User: The target is a peptidase with this sequence: MRGTDVTINTADDQAQRRSTITHELVHDERQVFPRDRVLRAREERTVETIAARRLITLEALADALRWTRHEREAAAELWVDVPMLVTFIQSMTDAERDWLNAVLADD

The starting minibinder is: DPGGVTLILTLRREGDRAVTTDRVDGREVGIVTEPYDDFVALLRALALAPDAQEILALLRANPRYREGMAEALARRLAAR

Backbone model:
């Protein structure tokens, strides 16, 4: 049975380590390790989405976006790497997008 | 050039316990068994550590079970 590797490089920043560790913990919780290349890619996307939803809340994203429009700065404010932020944004529902737009317009 | 020390914890969950094989720069330095929640707490602390010295301190907070990784990391930091 295959284990989950948690890799930490002492030169990585906190946002990258936090994102990597959460991703690997989700893999370990799910215990889904397909041999098929297509199914592995699908599983990676599922894991990324779950991890993103743990690390980012819609309210925290709204707070970051009031401060900055730049994705690197928003990701840093949320203490995640940029791919994790992009994954969260791509996973948002229409209702969540409507809420976010309303809150940011209510400034 | 590699800028840091690579720590790998290969996790196999066995019920409420975590069994990890610890590697430093590719070399196996120990096997640790602990409650899964303690392992997760360690990982969350490691994610927040600002530098290698704090990572080392966290590994030493459980020295009997992670002595190999802590010693290997300490040796690599002293060589720099």
């Amino acid at each position: 049975m295959r284990g989950t590797d948690v890799t930490i490089n002492t030169a990585d920043d906190q946002a990258q380590r936090r994102s990597t560790i959460t991703h690997e913990l989700v893999h370990d919780e799910r215990q889904v390790f397909p041999r098929d290349r297509v199914l592995r890619a699908r599983e990676e996307r599922t894991v990324e989405t779950i991890a993103a939803r743990r690390l980012i809340t819609l309210e925290a994203l709204a707070d970051a976006l009031r401060w900055t429009r730049h994705e690197r700065e928003a990701a840093a404010e949320l203490w995640v790497d940029v791919p994790m932020l992009v994954t969260f944004i791509q996973s948002m529902t229409d209702a969540e997008r409507d809420w976010l737009n309303a809150v940011l317009a209510d400034d | 050039d590699p800028g840091g020390v690579t720590l790998i914890l290969t996790l196999r969950r066995e019920g409420d316990r975590a069994v990890t094989t610890d590697r430093v720069d590719g070399r196996e330095v120990g096997i640790v068994t602990e409650p899964y929640d303690d392992f997760v707490a360690l990982l969350r602390a490691l994610a927040l550590a600002p530098d290698a010295q704090e990572i080392l301190a966290l590994l030493r907070a459980n020295p009997r079970y992670r002595e190999g990784m802590a010693e290997a990391l300490a040796r690599r930091l002293a060589a720099r």

Reply: The structures and binding effects described here are all computed predictions, not measurements.

User: What happens to binding of the target when the binder carries G4S?

Reply: Binding probably stays level, so the starting design remains the reference. Glycine at this loop position only grazes the target's N9, T10 and A11, and serine does the same, its hydroxyl finding no steady partner.

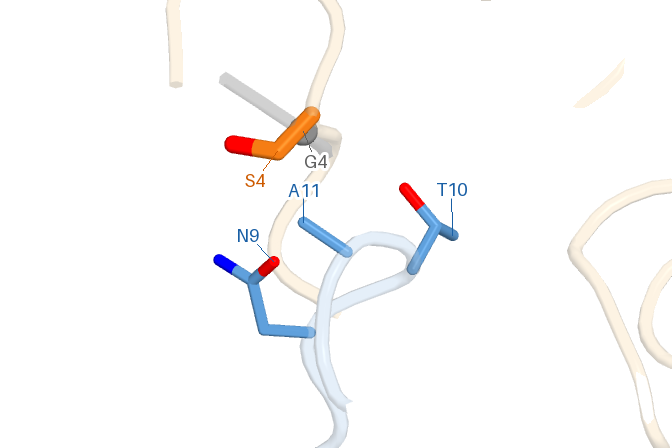
G4S is shown with the old residue in gray, the new side chain in orange and target residues N9, T10 and A11 in blue. Here and below, any dashes link polar atoms that lie close in one sampled model; the text goes by what most predictions agree on, which may be fewer bonds.

User: What do G4A and L73R together do to the strength of the complex?

Reply: They are predicted to weaken it. The binder's A4 skims the same residues as glycine, while R73 in helix 3 loses leucine's faint contact with target T10. Binder I8 also stops packing against target T7, and binder T10 against target D5. That suggests a disturbed first strand, though either mutation could be responsible.

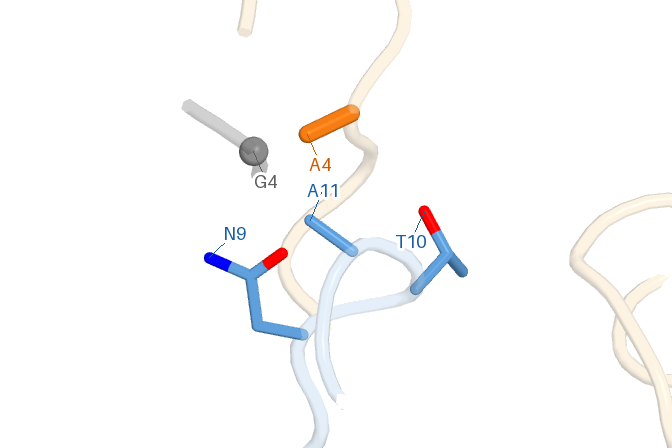
G4A is shown beside target residues N9, T10 and A11.

User: Would V5N with L11S hurt how this binder sticks to the target?

Reply: Yes, the pair is predicted to hurt. In the reference, loop residue V5 hydrogen-bonds through its backbone to target T10, while L11 in strand 1 pairs with target T4 and rests against target D28. The variant cannot be placed reliably, so its contacts are unknown. Losing hydrophobic side chains at both ends of this stretch may loosen it.

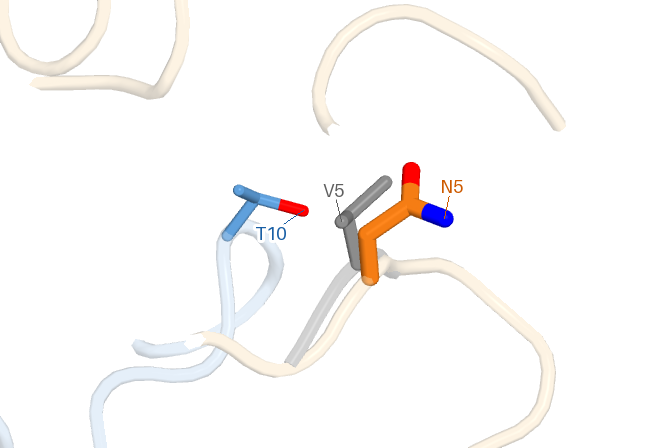
V5N is shown with target residue T10.

User: What happens to binding when the binder carries L11F and A47L?

Reply: Binding probably deteriorates. Before the change, L11 lies against target D28, and A47 in helix 1 sits against the target's helical R18 and I21. Larger side chains may not fit there, but the modelled complex is too uncertain to show a clash at either site.

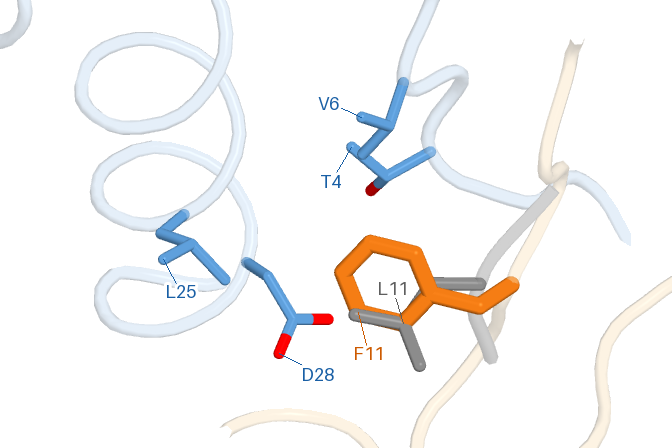
L11F is shown among target residues T4, V6, L25 and D28.

User: What does A49L do to the strength of the complex?

Reply: Nothing notable is predicted, and the reference stands. With either alanine or leucine, this loop residue hydrogen-bonds to target R17 through its backbone, and the extra carbons add no contact.

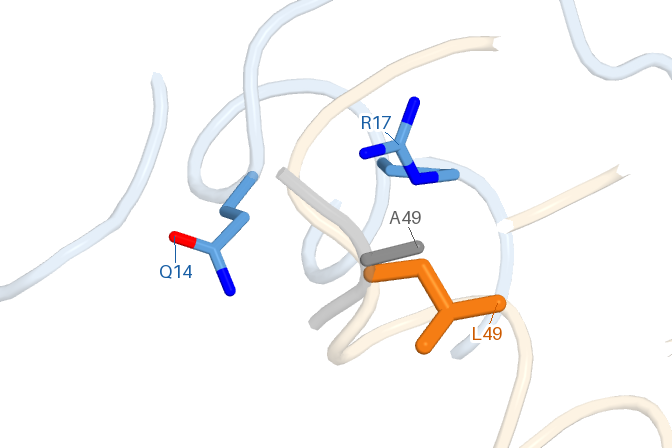
A49L is shown near target residues Q14 and R17.

User: Would L7R hurt how the binder sticks?

Reply: Yes, it's predicted to hurt badly. L7 in strand 1 pairs backbone to backbone with target I8, whereas the arginine variant has no dependable bound arrangement. A long, charged side chain may be hard to accommodate beside this hydrophobic part of the target's strand.

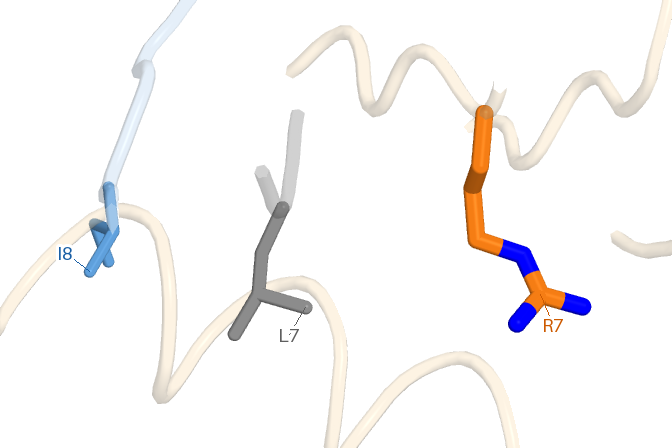
L7R is shown with target residue I8, with the variant overlaid on the reference's pose.

User: What happens to binding when the binder carries Y36R?

Reply: Binding probably improves, and this variant becomes the reference. Tyrosine in helix 1 hardly reaches target D28, but arginine forms a salt bridge with it. A flexible, positively charged side chain appears well suited to this carboxylate. The binder's R13 also gains packing against target Q31.

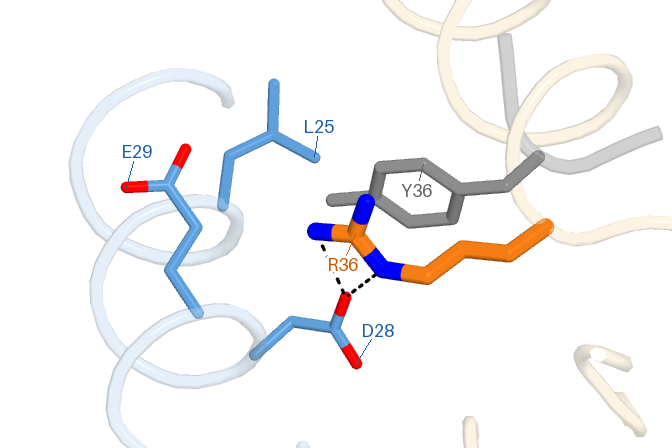
Y36R is shown with target residues L25, D28 and E29.

User: What do L11E and A52L do to the strength of that complex?

Reply: Nothing notable, by prediction, so neither is kept. E11 retains the backbone bond to target T4 but gives up leucine's packing against T4 and D28, and puts a negative charge near that aspartate. In helix 2, L52 touches target T10 as alanine does. Binder V40 loses its packing with target L25, while binder R36 gains a hydrogen bond to the backbone of target D28, which may offset the costs.

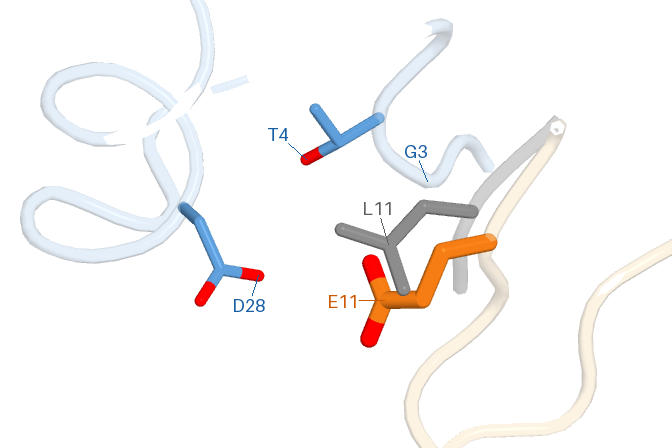
L11E is shown with target residues G3, T4 and D28.

User: Would L9F with T10A hurt how the binder sticks?

Reply: No, the pair is actually expected to help, and both mutations enter the reference. In strand 1, F9 keeps the backbone pairing with target V6 and now packs against that valine too. A10 gives up threonine's hydrogen bond and packing with target D5. The ring's broader hydrophobic surface is a plausible source of the gain, although this trial alone cannot separate the mutations.

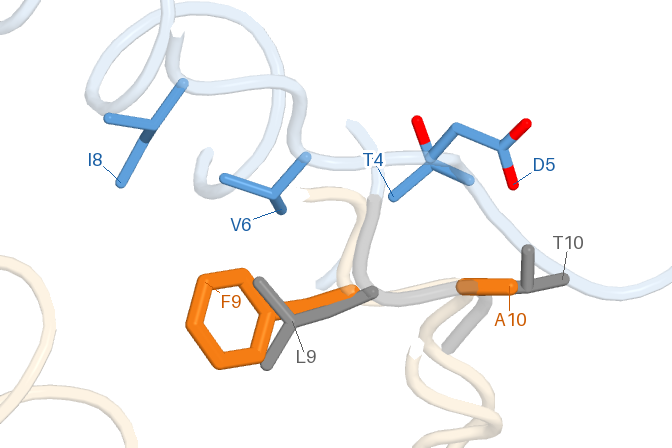
L9F and T10A are shown along target residues T4, D5, V6 and I8.

User: What happens to binding when the binder carries L7Y and L48T?

Reply: Binding probably deteriorates. Y7 preserves the backbone bond to target I8, and T48 in helix 1 preserves the one to target Q14, but leucine's packing against target W79 disappears. Threonine may be too short and polar to cover that tryptophan, though the tyrosine could also contribute.

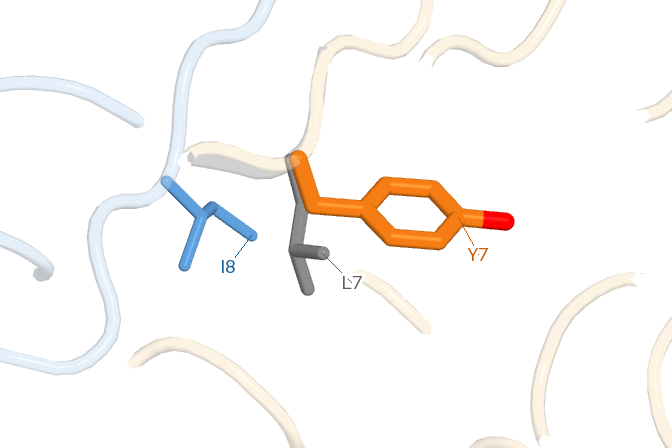
L7Y is shown beside target residue I8.

User: What does F9L do to the strength of the complex?

Reply: It greatly weakens the modelled complex. Leucine still pairs with the backbone of target V6 but lacks the ring's packing there. Binder R13 loses a salt bridge to target D28 and binder L48 loses contact with target W79, although binder A47 gains packing with target I21. Because A10 stays in place, this trial isolates the value of phenylalanine, which may steady the wider interface.

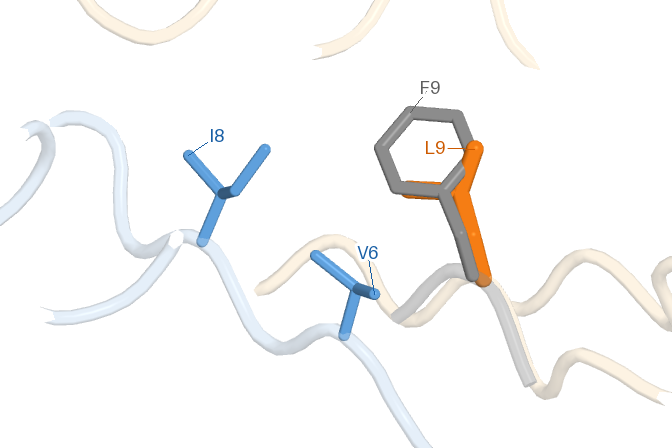
F9L is shown with target residues V6 and I8.

User: Would R36N hurt how the binder sticks?

Reply: Yes, a large loss is predicted. Asparagine is short and neutral, and only brushes target D28 where arginine makes a salt bridge. Polarity alone seems insufficient here without the reach and positive charge.

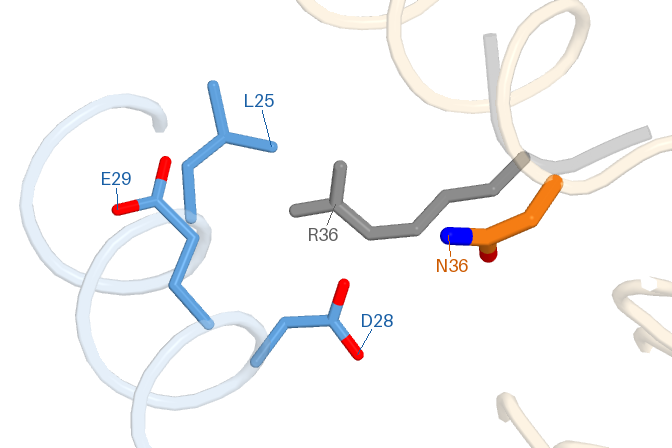
R36N is shown with target residues L25, D28 and E29.

User: What happens to binding when the binder carries E67D?

Reply: Binding probably stays level, and the reference keeps E67. This helix 3 position has no lasting contact with the target in either form, and the mutation shortens the side chain without changing its charge.

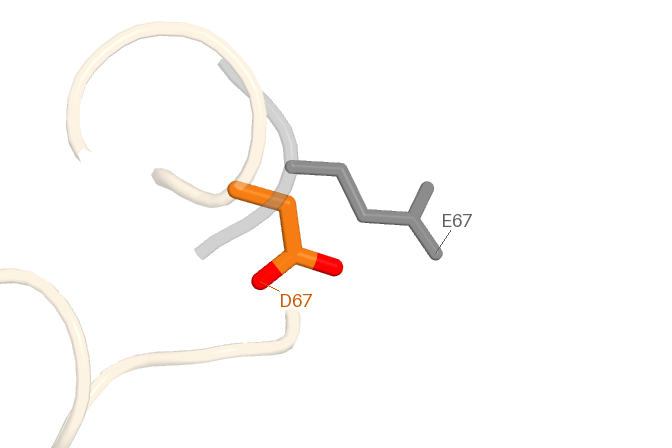
E67D is shown with no target residue near enough to draw.

User: What do D1S and R44H do to the strength of the complex?

Reply: They are predicted to strengthen it, and both join the reference. Position 1, in the terminal loop, makes no stable target contact before or after. In helix 1, H44 lightly touches target L25, whereas arginine has no consistent partner on the target. These contacts do not explain the gain, and neither mutation can take the credit alone.

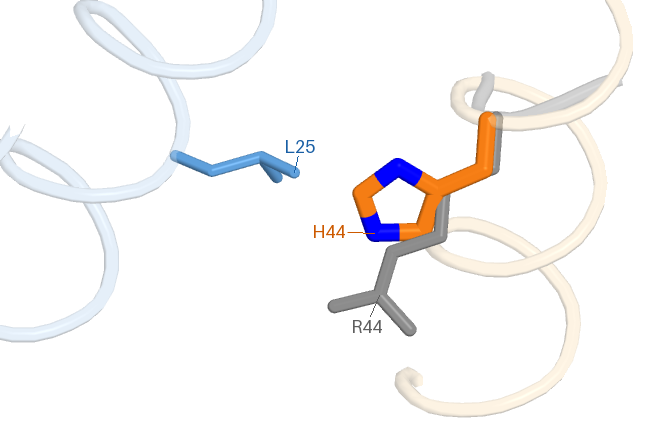
R44H is shown near target residue L25.

User: Would L7A with R36Y hurt how the binder sticks?

Reply: Yes, it's predicted to hurt a great deal. A7 keeps the backbone bond to target I8, while Y36 replaces the salt bridge to target D28 with a hydrogen bond and packing. Binder L11 and R13 lose their packing with target T4 and Q31, respectively, while binder F9 and L77 gain packing with target I8 and T10. The lost charge pair fits the other results at position 36, but trimming L7 may cost something too.

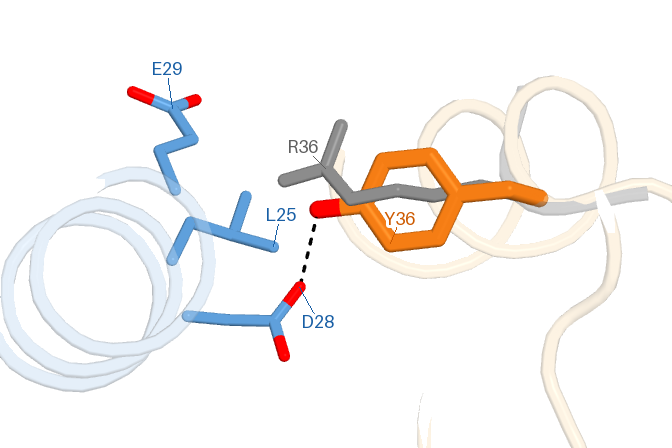
R36Y is shown with target residues L25, D28 and E29.

User: What happens to binding when the binder carries L11K?

Reply: Binding probably deteriorates sharply. Lysine keeps the backbone bond to target T4 and the packing with target D28, even adding a salt bridge to the latter. However, it no longer packs against T4, and binder A47 loses its packing with target R17. The binder's R13 and R36 already engage that aspartate, so another positive charge may crowd them, which would also fit the tolerance of glutamate here alongside A52L.

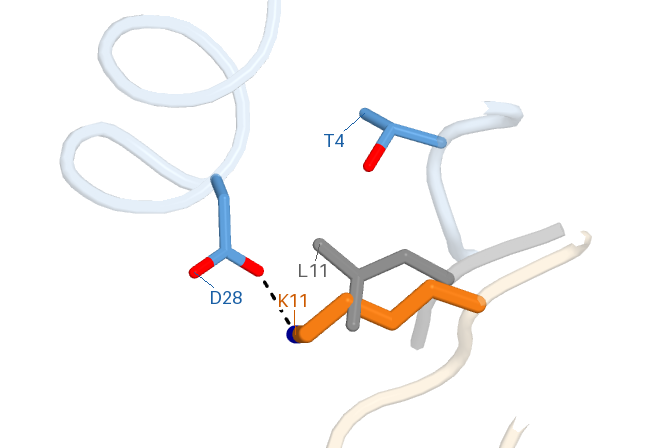
L11K is shown with target residues T4 and D28.

User: Which design comes out best overall?

Reply: The reference carrying D1S, L9F, T10A, Y36R and R44H does. It is predicted to bind far better than the starting design, and its interface is modelled with confidence.

Its sequence is: SPGGVTLIFALRREGDRAVTTDRVDGREVGIVTEPRDDFVALLHALALAPDAQEILALLRANPRYREGMAEALARRLAAR

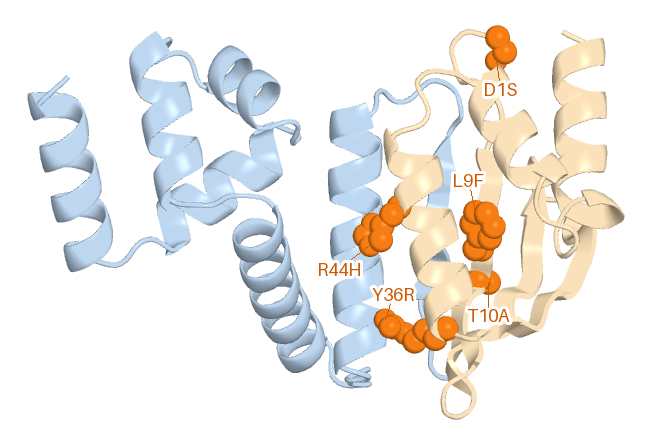
The whole final complex is shown with the target in pale blue, the binder in pale orange and the side chains that differ from the start as orange spheres.

User: What does this target want from a binder?

Reply: The predictions favor a strand that pairs with the target's own, with binder positions 5, 7, 9 and 11 bonding through their backbones to target T10, I8, V6 and T4. Side chains still matter along it. Phenylalanine is favored at 9, against target V6, and no tested replacement improves on the hydrophobic V5, L7 or L11.

They also favor long, positive side chains around target D28, with arginine at 36 best supported and binder R13 sharing that partner. Along helix 1, nonpolar V40, L43, L46 and L48 cover the target's L25, I21, V6, I8 and W79, while small A47 fits against target R17 and R18. Those roles rest mainly on modelled contacts, since none of these nonpolar residues is mutated alone.

The predictions disfavor arginine at 7, lysine at 11, a return to leucine at 9 and the neutral residues tried at 36. Paired mutations also suggest caution with extra bulk at 47 or a short polar residue at 48. An added salt bridge does not guarantee better predicted binding, so each new charge should be weighed against its neighbours and the packing it displaces.